# Building a binder against ectoine synthase, one step at a time

The target is ectoine synthase from Bacillaceae.

Target sequence: MEVQIKRLDQDGHDFDIGEGCRAQALVWPGMGSIYRSMNYLEVSESNKTREFIHNDSEATYFIAQGTGKVIDVDSGEMFEVKKGKMILLDSGTRYVFEANGGEKLICIGGPCPPDSALYKKNKLSNKGE

Starting binder: SFKLDDPFTPEELEEMYDEIMEVYEEMLKKAKESGSEEAFKKAEGMFDNMMAALAFIEDLNNQ

In silico complex, binder last:
């Protein structure tokens, strides 16, 4: 992989993280990354992402803006997050980001190594119709 | 052209860096106690990822 410069809203790869949300991958397998990922996640106020899970990666996210929660889906535990907070997600943790009212929530980070499933189009598997 | 609505102050960025260092130092301590080369590699990878995320936030902060 050669030197690459990636800028938000110019060189990002859009991917789906749920209704009321937008996301861009700046460092991901599609541009040749093997060991790192860097995602920009934006959750509109009072919305939440789809569920994420990374079975072979550990993920770190920072909150760049807003307030909200990270939710461990399996346990139901909720953790308040705000601007500047670091969130650590162990492999196998199923989680969601949720924005509080009044401001969008921006999360910066991703699984390491990258999780290619994160970038797949969201559709049901056809079982040989 | 993207800009954060509530940019980070230098103090807030320093606090984020301190938190990264606390997490990294704890991971290194556990790796030393285990003696596992894999644990050291995981600590280094996690540190690199946390620092890359901080650097990206700093870039957004200065847009």
């Amino acid at each position: 992989m050669e030197v690459q410069i990636k800028r938000l809203d110019q060189d990002g790869h859009d991917f789906d993280i749920g209704e009321g949300c937008r996301a861009q991958a700046l460092v991901w397998p599609g541009m040749g990354s093997i060991y790192r990922s860097m995602n920009y996640l934006e959750v509109s106020e009072s919305n939440k992402t789809r569920e994420f899970i990374h079975n072979d990666s550990e993920a770190t996210y920072f909150i760049a803006q807003g307030t909200g929660k990270v939710i461990d889906v399996d346990s139901g535990e909720m953790f308040e997050v705000k601007k500047g907070k670091m969130i650590l997600l162990d492999s196998g943790t199923r989680y969601v980001f949720e924005a509080n009212g009044g401001e969008k929530l921006i999360c910066i980070g991703g699984p390491c190594p990258p999780d290619s499933a994160l970038y797949k189009k969201n559709k049901l598997s056809n079982k040989g119709e | 052209s993207f800009k954060l609505d509530d940019p980070f102050t230098p103090e807030e960025l320093e606090e984020m860096y301190d938190e990264i260092m606390e997490v990294y130092e704890e991971m290194l301590k556990k790796a030393k106690e285990s003696g596992s080369e894999e644990a050291f590699k995981k600590a280094e990878g996690m540190f690199d990822n946390m620092m890359a995320a901080l650097a990206f936030i700093e870039d957004l902060n200065n847009q």

The structures and the effects described here were all computed from modelled interfaces; none was measured in an experiment.

## 1. Glu12Tyr

The first substitution was in helix 1 of the binder, where Glu12 formed a salt bridge with the target's Lys83. Tyrosine replaced that acid with a bulky, uncharged ring. Carrying Glu12Tyr, the binder is probably a much weaker binder than the best design so far, which here was the start, so the start was kept. The model could not place Tyr12 reliably. The likely reason is charge: tyrosine cannot pair with a lysine as glutamate does.

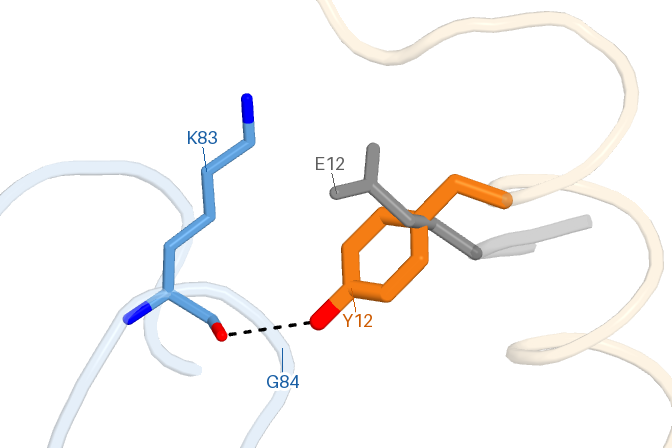
Glu12Tyr with the target's Lys83 and Gly84; the old side chain is gray, the new one orange and the target's residues blue. Throughout, dashed lines are the polar contacts of just the one model drawn; some don't hold up in repeat predictions, and the text doesn't count them.

## 2. Asp6Glu, Asn49Tyr and Phe56Trp

Three binder residues changed together. In the loop before helix 1, Asp6 held Lys83 through a backbone hydrogen bond and a salt bridge. In helix 2, the Asn49 side chain bonded to the backbone of Gly110 and sat against Cys112, while Phe56 lay among Leu26, Met38 and Ile108.

The set is predicted to be a large loss for binding, and it was not carried forward. Tyr49 gained many neighbors, from Arg36 to Cys112, and Trp56 kept the old ones while adding Leu8. Glu6, however, lost the salt bridge and came near the target's Glu103, so repulsion between acids may have contributed. The three effects cannot be separated.

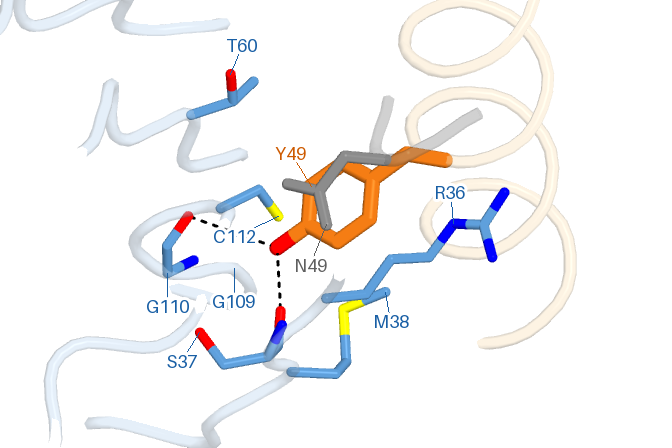
Asn49Tyr with the target's Arg36, Ser37, Met38, Thr60, Gly109, Gly110 and Cys112.

## 3. Phe2Asn, Leu4Arg, Phe8Leu and Phe56Tyr

This step again started from the original design. Three of the substitutions were in the binder's N-terminal loop: Phe2 rested on Leu8 and Tyr40, Leu4 made light contact with Ala64, Gln65 and Ile106, and Phe8 covered Ala64, Lys83 and Gly84. The fourth replaced Phe56, described above.

The model's verdict was probably a much worse binder, and the set was dropped. None of the four new side chains had a dependable position. Asparagine and arginine are poorly suited to the greasy surroundings of residues 2 and 4, which may explain part of the loss.

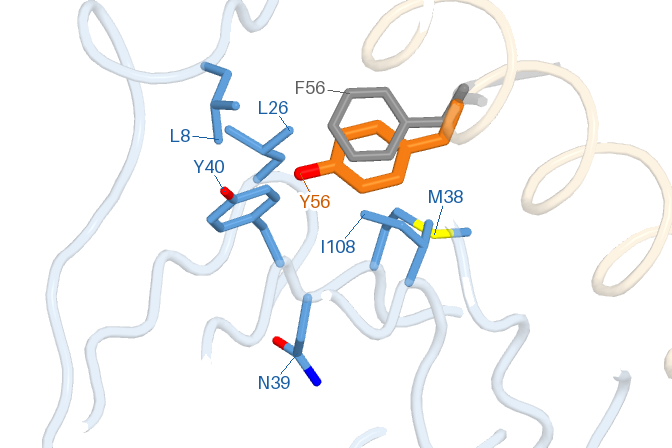
Phe56Tyr, laid onto the earlier design's pose, with the target's Leu8, Leu26, Met38, Asn39, Tyr40 and Ile108.

## 4. Leu60Phe

Leu60, near the end of helix 2, touched the target's Leu8. Phenylalanine is also hydrophobic, but larger. Once Leu60Phe is made, the binder will, by prediction, grip the target far more loosely than the best design so far does. The start therefore stayed in place. Phe60 could not be positioned with confidence. Since greasiness was preserved, the added size is the more likely problem.

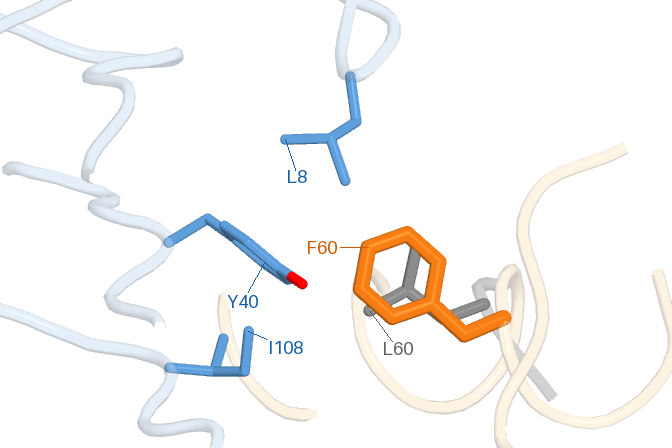
Leu60Phe with the target's Leu8, Tyr40 and Ile108.

## 5. Asp6Pro, Gly45Tyr and Phe56Pro

Asp6 and Phe56 were both replaced by proline, removing the acid facing Lys83 and the ring among Leu26, Met38 and Ile108. Gly45, in helix 2, had only grazed Cys112 before becoming tyrosine.

For binding to the target, this set is predicted to be strongly detrimental, and it was discarded. No new side chain was placed reliably. Proline tends to disrupt helices, so Phe56Pro may have disturbed helix 2 as well as removing the ring, though the model does not isolate its share.

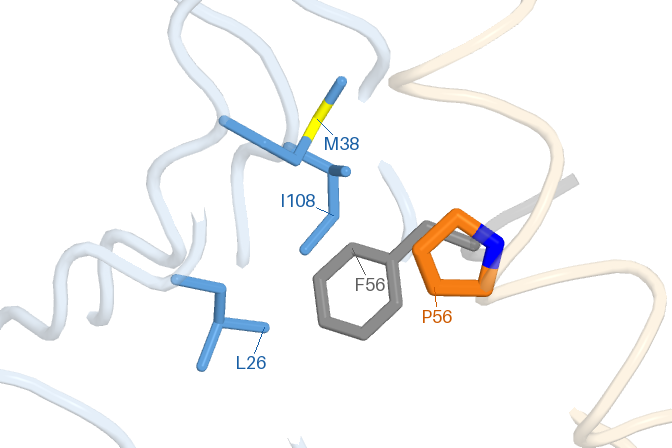
Phe56Pro, laid onto the earlier design's pose, with the target's Leu26, Met38 and Ile108.

## 6. Glu14Gln, Met46Leu and Asp48Gly

Glu14 in helix 1 and Asp48 in helix 2 had no steady contact with the target. Met46, also in helix 2, lay against Glu58. Carrying all three substitutions, the binder is probably a stronger binder than the best design so far, and it took that place.

Leu46 kept the contact with Glu58, and Gly48 came lightly against Arg36. Nearby, the Asn49 side chain added a hydrogen bond to the backbone of Ser37, and Ala53 reached Ile108. Met50 lost Phe62 and Leu60 lost Leu8. The smaller glycine may have let helix 2 sit closer, but the gain belongs to the set.

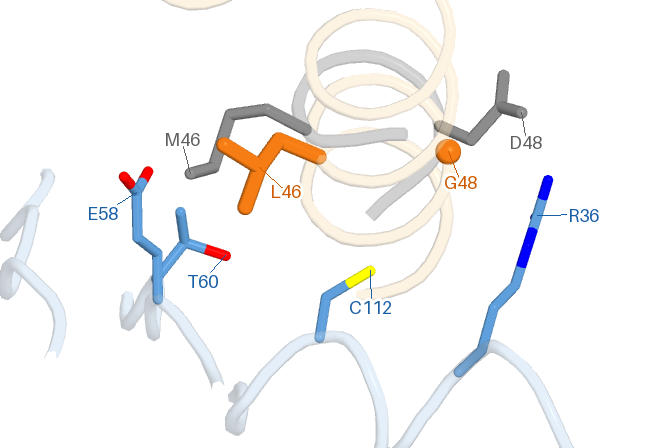
Met46Leu and Asp48Gly with the target's Arg36, Glu58, Thr60 and Cys112.

## 7. Phe2Leu, Asp6Glu, Glu12Ile and Gly48Ala

In the new best design, Phe2 touched Ile106 as well as Leu8 and Tyr40. Asp6 and Glu12 both formed salt bridges with Lys83, and Gly48 brushed Arg36.

Together the four substitutions are predicted to be a large loss for binding, so the design from step 6 was retained. None of the new residues had a trustworthy pose. Isoleucine at position 12 cannot offer Lys83 a negative charge, which agrees with step 1, but the other three changes may also have mattered.

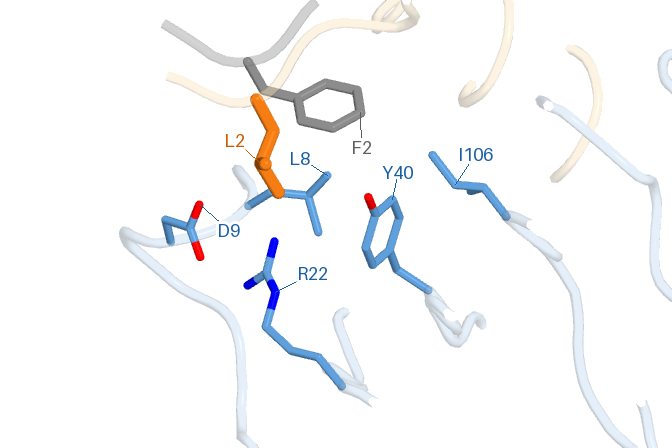
Phe2Leu with the target's Leu8, Asp9, Arg22, Tyr40 and Ile106.

## 8. Leu4Met

Leu4 made only light contact with Ala64, Gln65 and Ile106. Methionine is hydrophobic too, but longer and more flexible. The computed annotation was probably a worse binder, a plain rather than a large drop, and Leu4 stayed. Met4 still grazed Ala64 and Gln65 but no longer Ile106. Its flexibility may make it a poorer fit, though such faint contacts explain little.

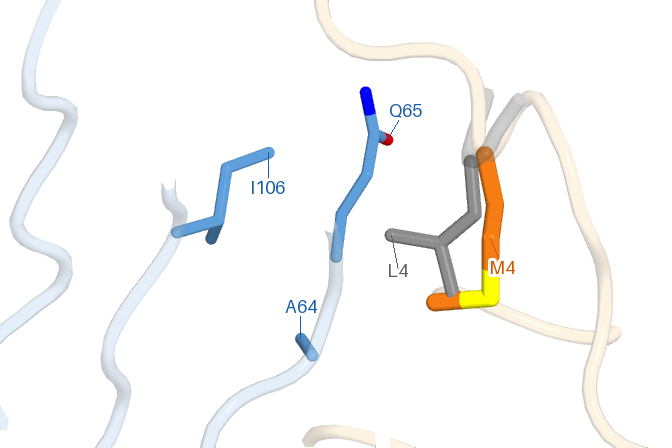
Leu4Met with the target's Ala64, Gln65 and Ile106.

## 9. Leu4Lys, Lys42Arg, Ala53Glu and Phe56Trp

Leu4 was changed again, this time alongside three residues of helix 2. Lys42 formed a salt bridge with the target's Glu58. Ala53 sat against Met38, Phe62 and Ile108, and Phe56 was surrounded by Leu8, Leu26, Met38, Tyr40 and Ile108.

Once these four are made, the binder is predicted to grip the target far more loosely than the best design so far does, and they were rejected. The model gave no reliable placement for any of them. Glutamate at position 53 would put a charge among hydrophobic residues, a probable contributor.

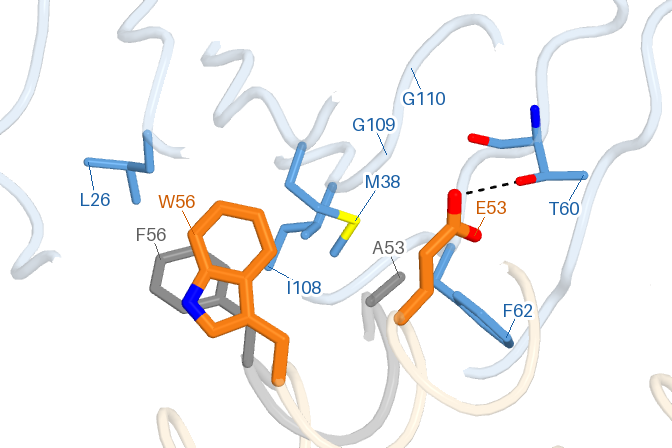
Ala53Glu and Phe56Trp with the target's Leu26, Met38, Thr60, Phe62, Ile108, Gly109 and Gly110.

## 10. Met27Arg

Met27, in helix 1, had no steady partner on the target. For binding to the target, Met27Arg is predicted to be beneficial, and it was carried forward. Arg27 formed a salt bridge with Glu58. Ile20 now also reached Met86, while Leu46 moved from Glu58 to Thr60. Because this was a single substitution, the gain can be assigned to it, and the new pairing of opposite charges is the likely source.

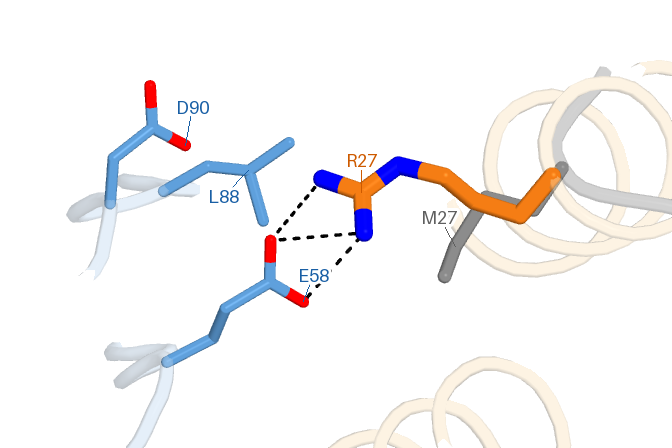
Met27Arg with the target's Glu58, Leu88 and Asp90.

## 11. Leu4Phe, Asp6Gly, Glu19Arg and Gly45Asp

By now Leu4 rested on Ala64, Asp6 still paired with Lys83, Glu19 in helix 1 lay against Met86, and Gly45 skimmed Cys112. Carrying these four substitutions, the binder is probably a weaker binder than the best design so far, so they were left out.

Phe4 kept Ala64 and regained Ile106, Arg19 stayed on Met86, and Asp45 met Tyr35. Gly6, however, only skimmed Lys83, and Asp5 lost its side-chain hydrogen bond to Gln65. Losing the acid at position 6 probably cost more than the new contacts returned.

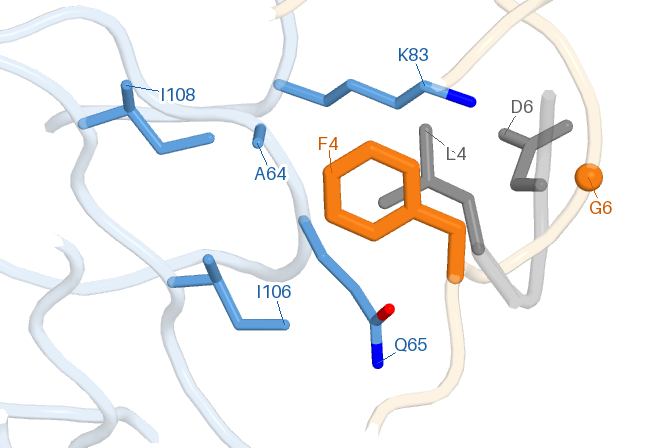
Leu4Phe and Asp6Gly with the target's Ala64, Gln65, Lys83, Ile106 and Ile108.

## 12. Phe2Tyr, Leu4Phe, Asn49Thr and Ala53Gln

Phe2 touched Leu8, Tyr40 and Ile106, and Leu4 touched Ala64. The Asn49 side chain bonded to the backbone of Ser37, Gly110 and Pro111, and Ala53 sat on Phe62 and Ile108.

The combination is predicted to be a loss for binding, and the design from step 10 remained the best so far. Tyr2 lost Ile106, while Phe4 held Ala64. Gln53 gained a hydrogen bond to the backbone of Thr60 but left Phe62. Thr49 kept Cys112 and none of the three hydrogen bonds, perhaps because its side chain is shorter than asparagine's.

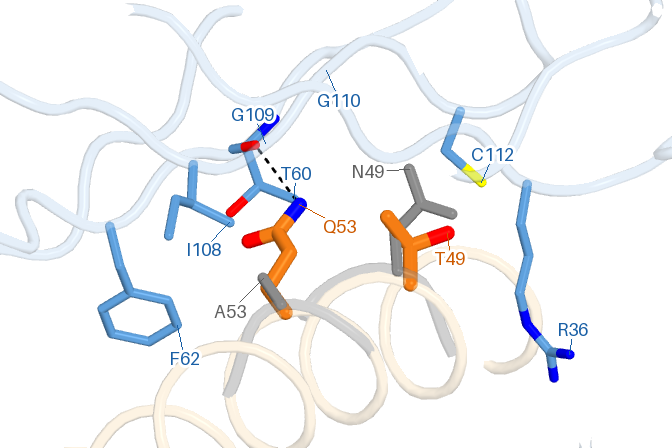
Ala53Gln and Asn49Thr with the target's Arg36, Thr60, Phe62, Ile108, Gly109, Gly110 and Cys112.

## 13. Asp6Ile, Phe8Ile, Phe56Ala and Asp59Glu

Three of these positions met the target: Asp6 at Lys83, Phe8 over Ala64, Lys83 and Gly84, and Phe56 among Leu8, Leu26, Met38 and Ile108. Asp59, in helix 2, had no steady contact.

The model's call was probably a much worse binder, and nothing was kept. All four new residues lacked a dependable pose. Alanine is far too small to fill the space of a phenylalanine, which probably hurt at position 56, but losing the acid at position 6 could have done so too.

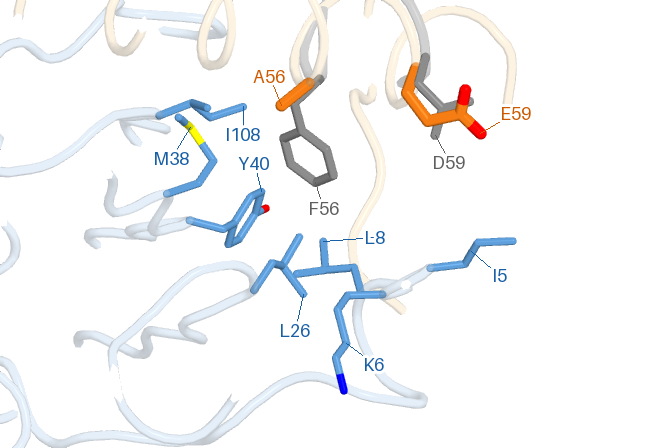
Phe56Ala and Asp59Glu with the target's Ile5, Lys6, Leu8, Leu26, Met38, Tyr40 and Ile108.

## 14. Asp5Glu

Asp5, in the N-terminal loop, held Gln65 with hydrogen bonds from both its backbone and its side chain. Once Asp5Glu is made, the binder is predicted to grip the target about as tightly as the best design so far does, so Asp5 was kept. Glu5 preserved both hydrogen bonds but lay close to the target's Glu103, and Ile20 lost Met86. The two acids share the same charge and polarity, which probably explains the small effect.

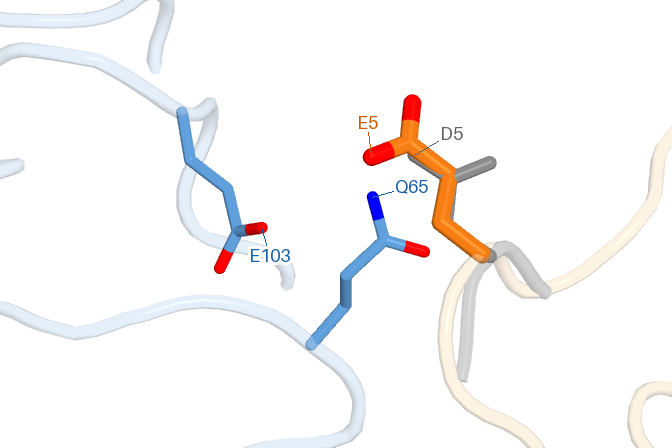
Asp5Glu with the target's Gln65 and Glu103.

## 15. Phe8Lys, Glu19Leu, Leu46Trp and Asp59Gln

Phe8 covered Ala64, Lys83 and Gly84, Glu19 lay on Met86, Leu46 touched Thr60, and Asp59 had no steady contact. For binding to the target, this set is predicted to be strongly detrimental, and it was abandoned. None of the replacements could be placed with confidence. Lysine at position 8 would bring a positive charge up to the target's Lys83, a likely source of repulsion, though not necessarily the only fault.

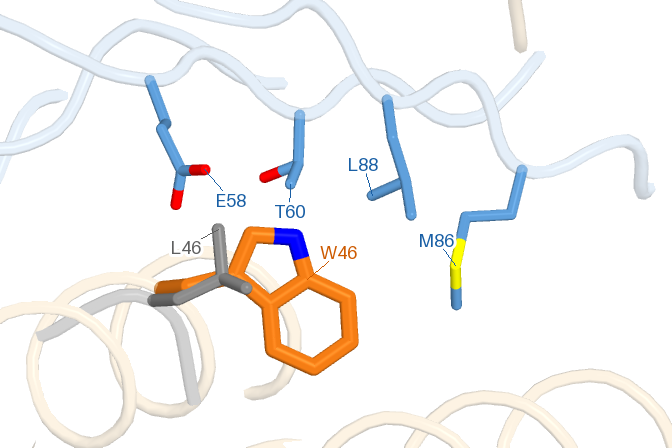
Leu46Trp, laid onto the earlier design's pose, with the target's Glu58, Thr60, Met86 and Leu88.

## 16. Glu37Pro, Gly45Gln, Met50Asn and Ala52Leu

All four substitutions were in helix 2. Glu37 had no steady contact, Gly45 skimmed Cys112, Met50 sat on Thr60 and Met86, and Ala52 just reached Met38. Carrying them, the binder is probably a stronger binder than the best design so far, and it replaced the design from step 10.

Leu52 now lay against Val27, Arg36 and Met38. Asn50 formed a hydrogen bond with Thr60 and touched Phe62, giving up Met86. Gln45 grazed Tyr35 and Cys112, and Pro37 touched nothing steadily. Asn49 lost its bonds to Gly110 and Pro111. The larger hydrophobic side chain at position 52 is a plausible contributor, but the credit is shared.

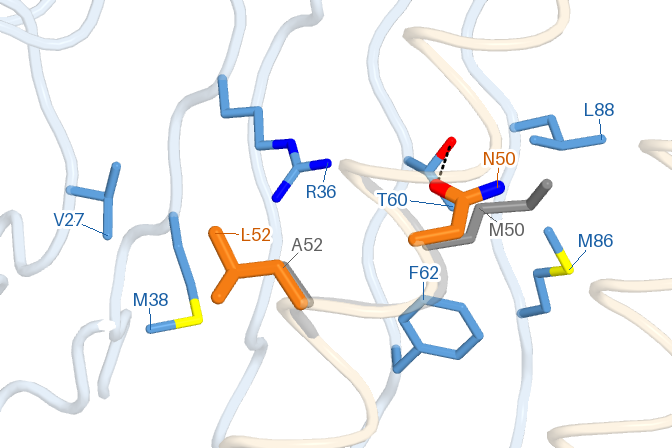
Met50Asn and Ala52Leu with the target's Val27, Arg36, Met38, Thr60, Phe62, Met86 and Leu88.

## 17. Asp5Glu

The substitution from step 14 was tried again in the newer design, where Asp5 still held Gln65 through backbone and side chain but now also lay near Glu103. Asp5Glu is predicted to be binding-neutral, and Asp5 stayed. Glu5 kept the backbone hydrogen bond, lost the side-chain one and remained near Glu103. The shared charge again probably accounts for the similar result.

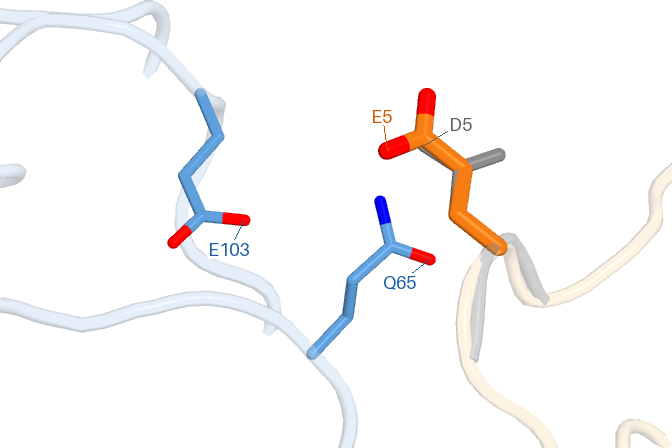
Asp5Glu with the target's Gln65 and Glu103.

## The final design

The best design overall is the one from step 16, predicted to bind far better than the start.

Final binder: SFKLDDPFTPEELQEMYDEIMEVYEERLKKAKESGSPEAFKKAEQLFGNNMLALAFIEDLNNQ

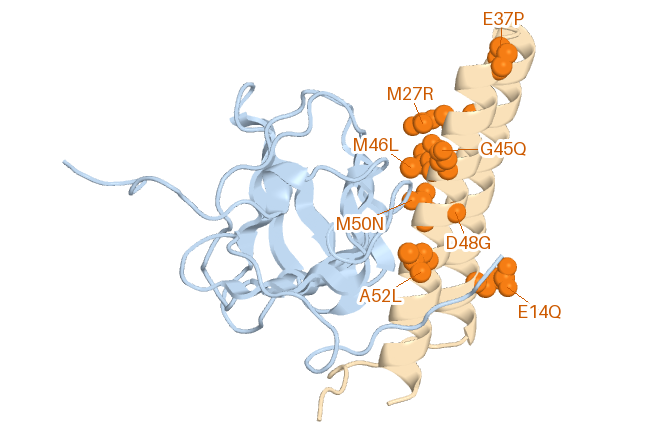
The whole final complex, with the target pale blue, the binder pale orange and the side chains that differ from the start as orange spheres.

## What this target wants from a binder

The predictions favor an acid at binder position 12, facing the target's Lys83; tyrosine alone there was costly. Asp6 appears to serve the same lysine, since every set that replaced it fared worse, though it was never tested alone. Position 5 tolerates either acid beside Gln65.

Opposite Glu58, they favor a positive charge: Met27Arg is the clearest single gain.

Phenylalanine seems best kept at positions 2, 8 and 56, where every set containing a replacement lost, though always in company. Leucine is favored at position 4 over methionine, and at position 60 over the larger phenylalanine.

Along helix 2, the improved sets brought leucine at 46 and 52 and asparagine at 50, with no single change proven responsible. Small, hydrophobic Ala53 and hydrogen-bonding Asn49 also look worth keeping. What to avoid is removing the acids near Lys83, placing charge in the hydrophobic patches, and assuming that more contacts mean a better predicted binder.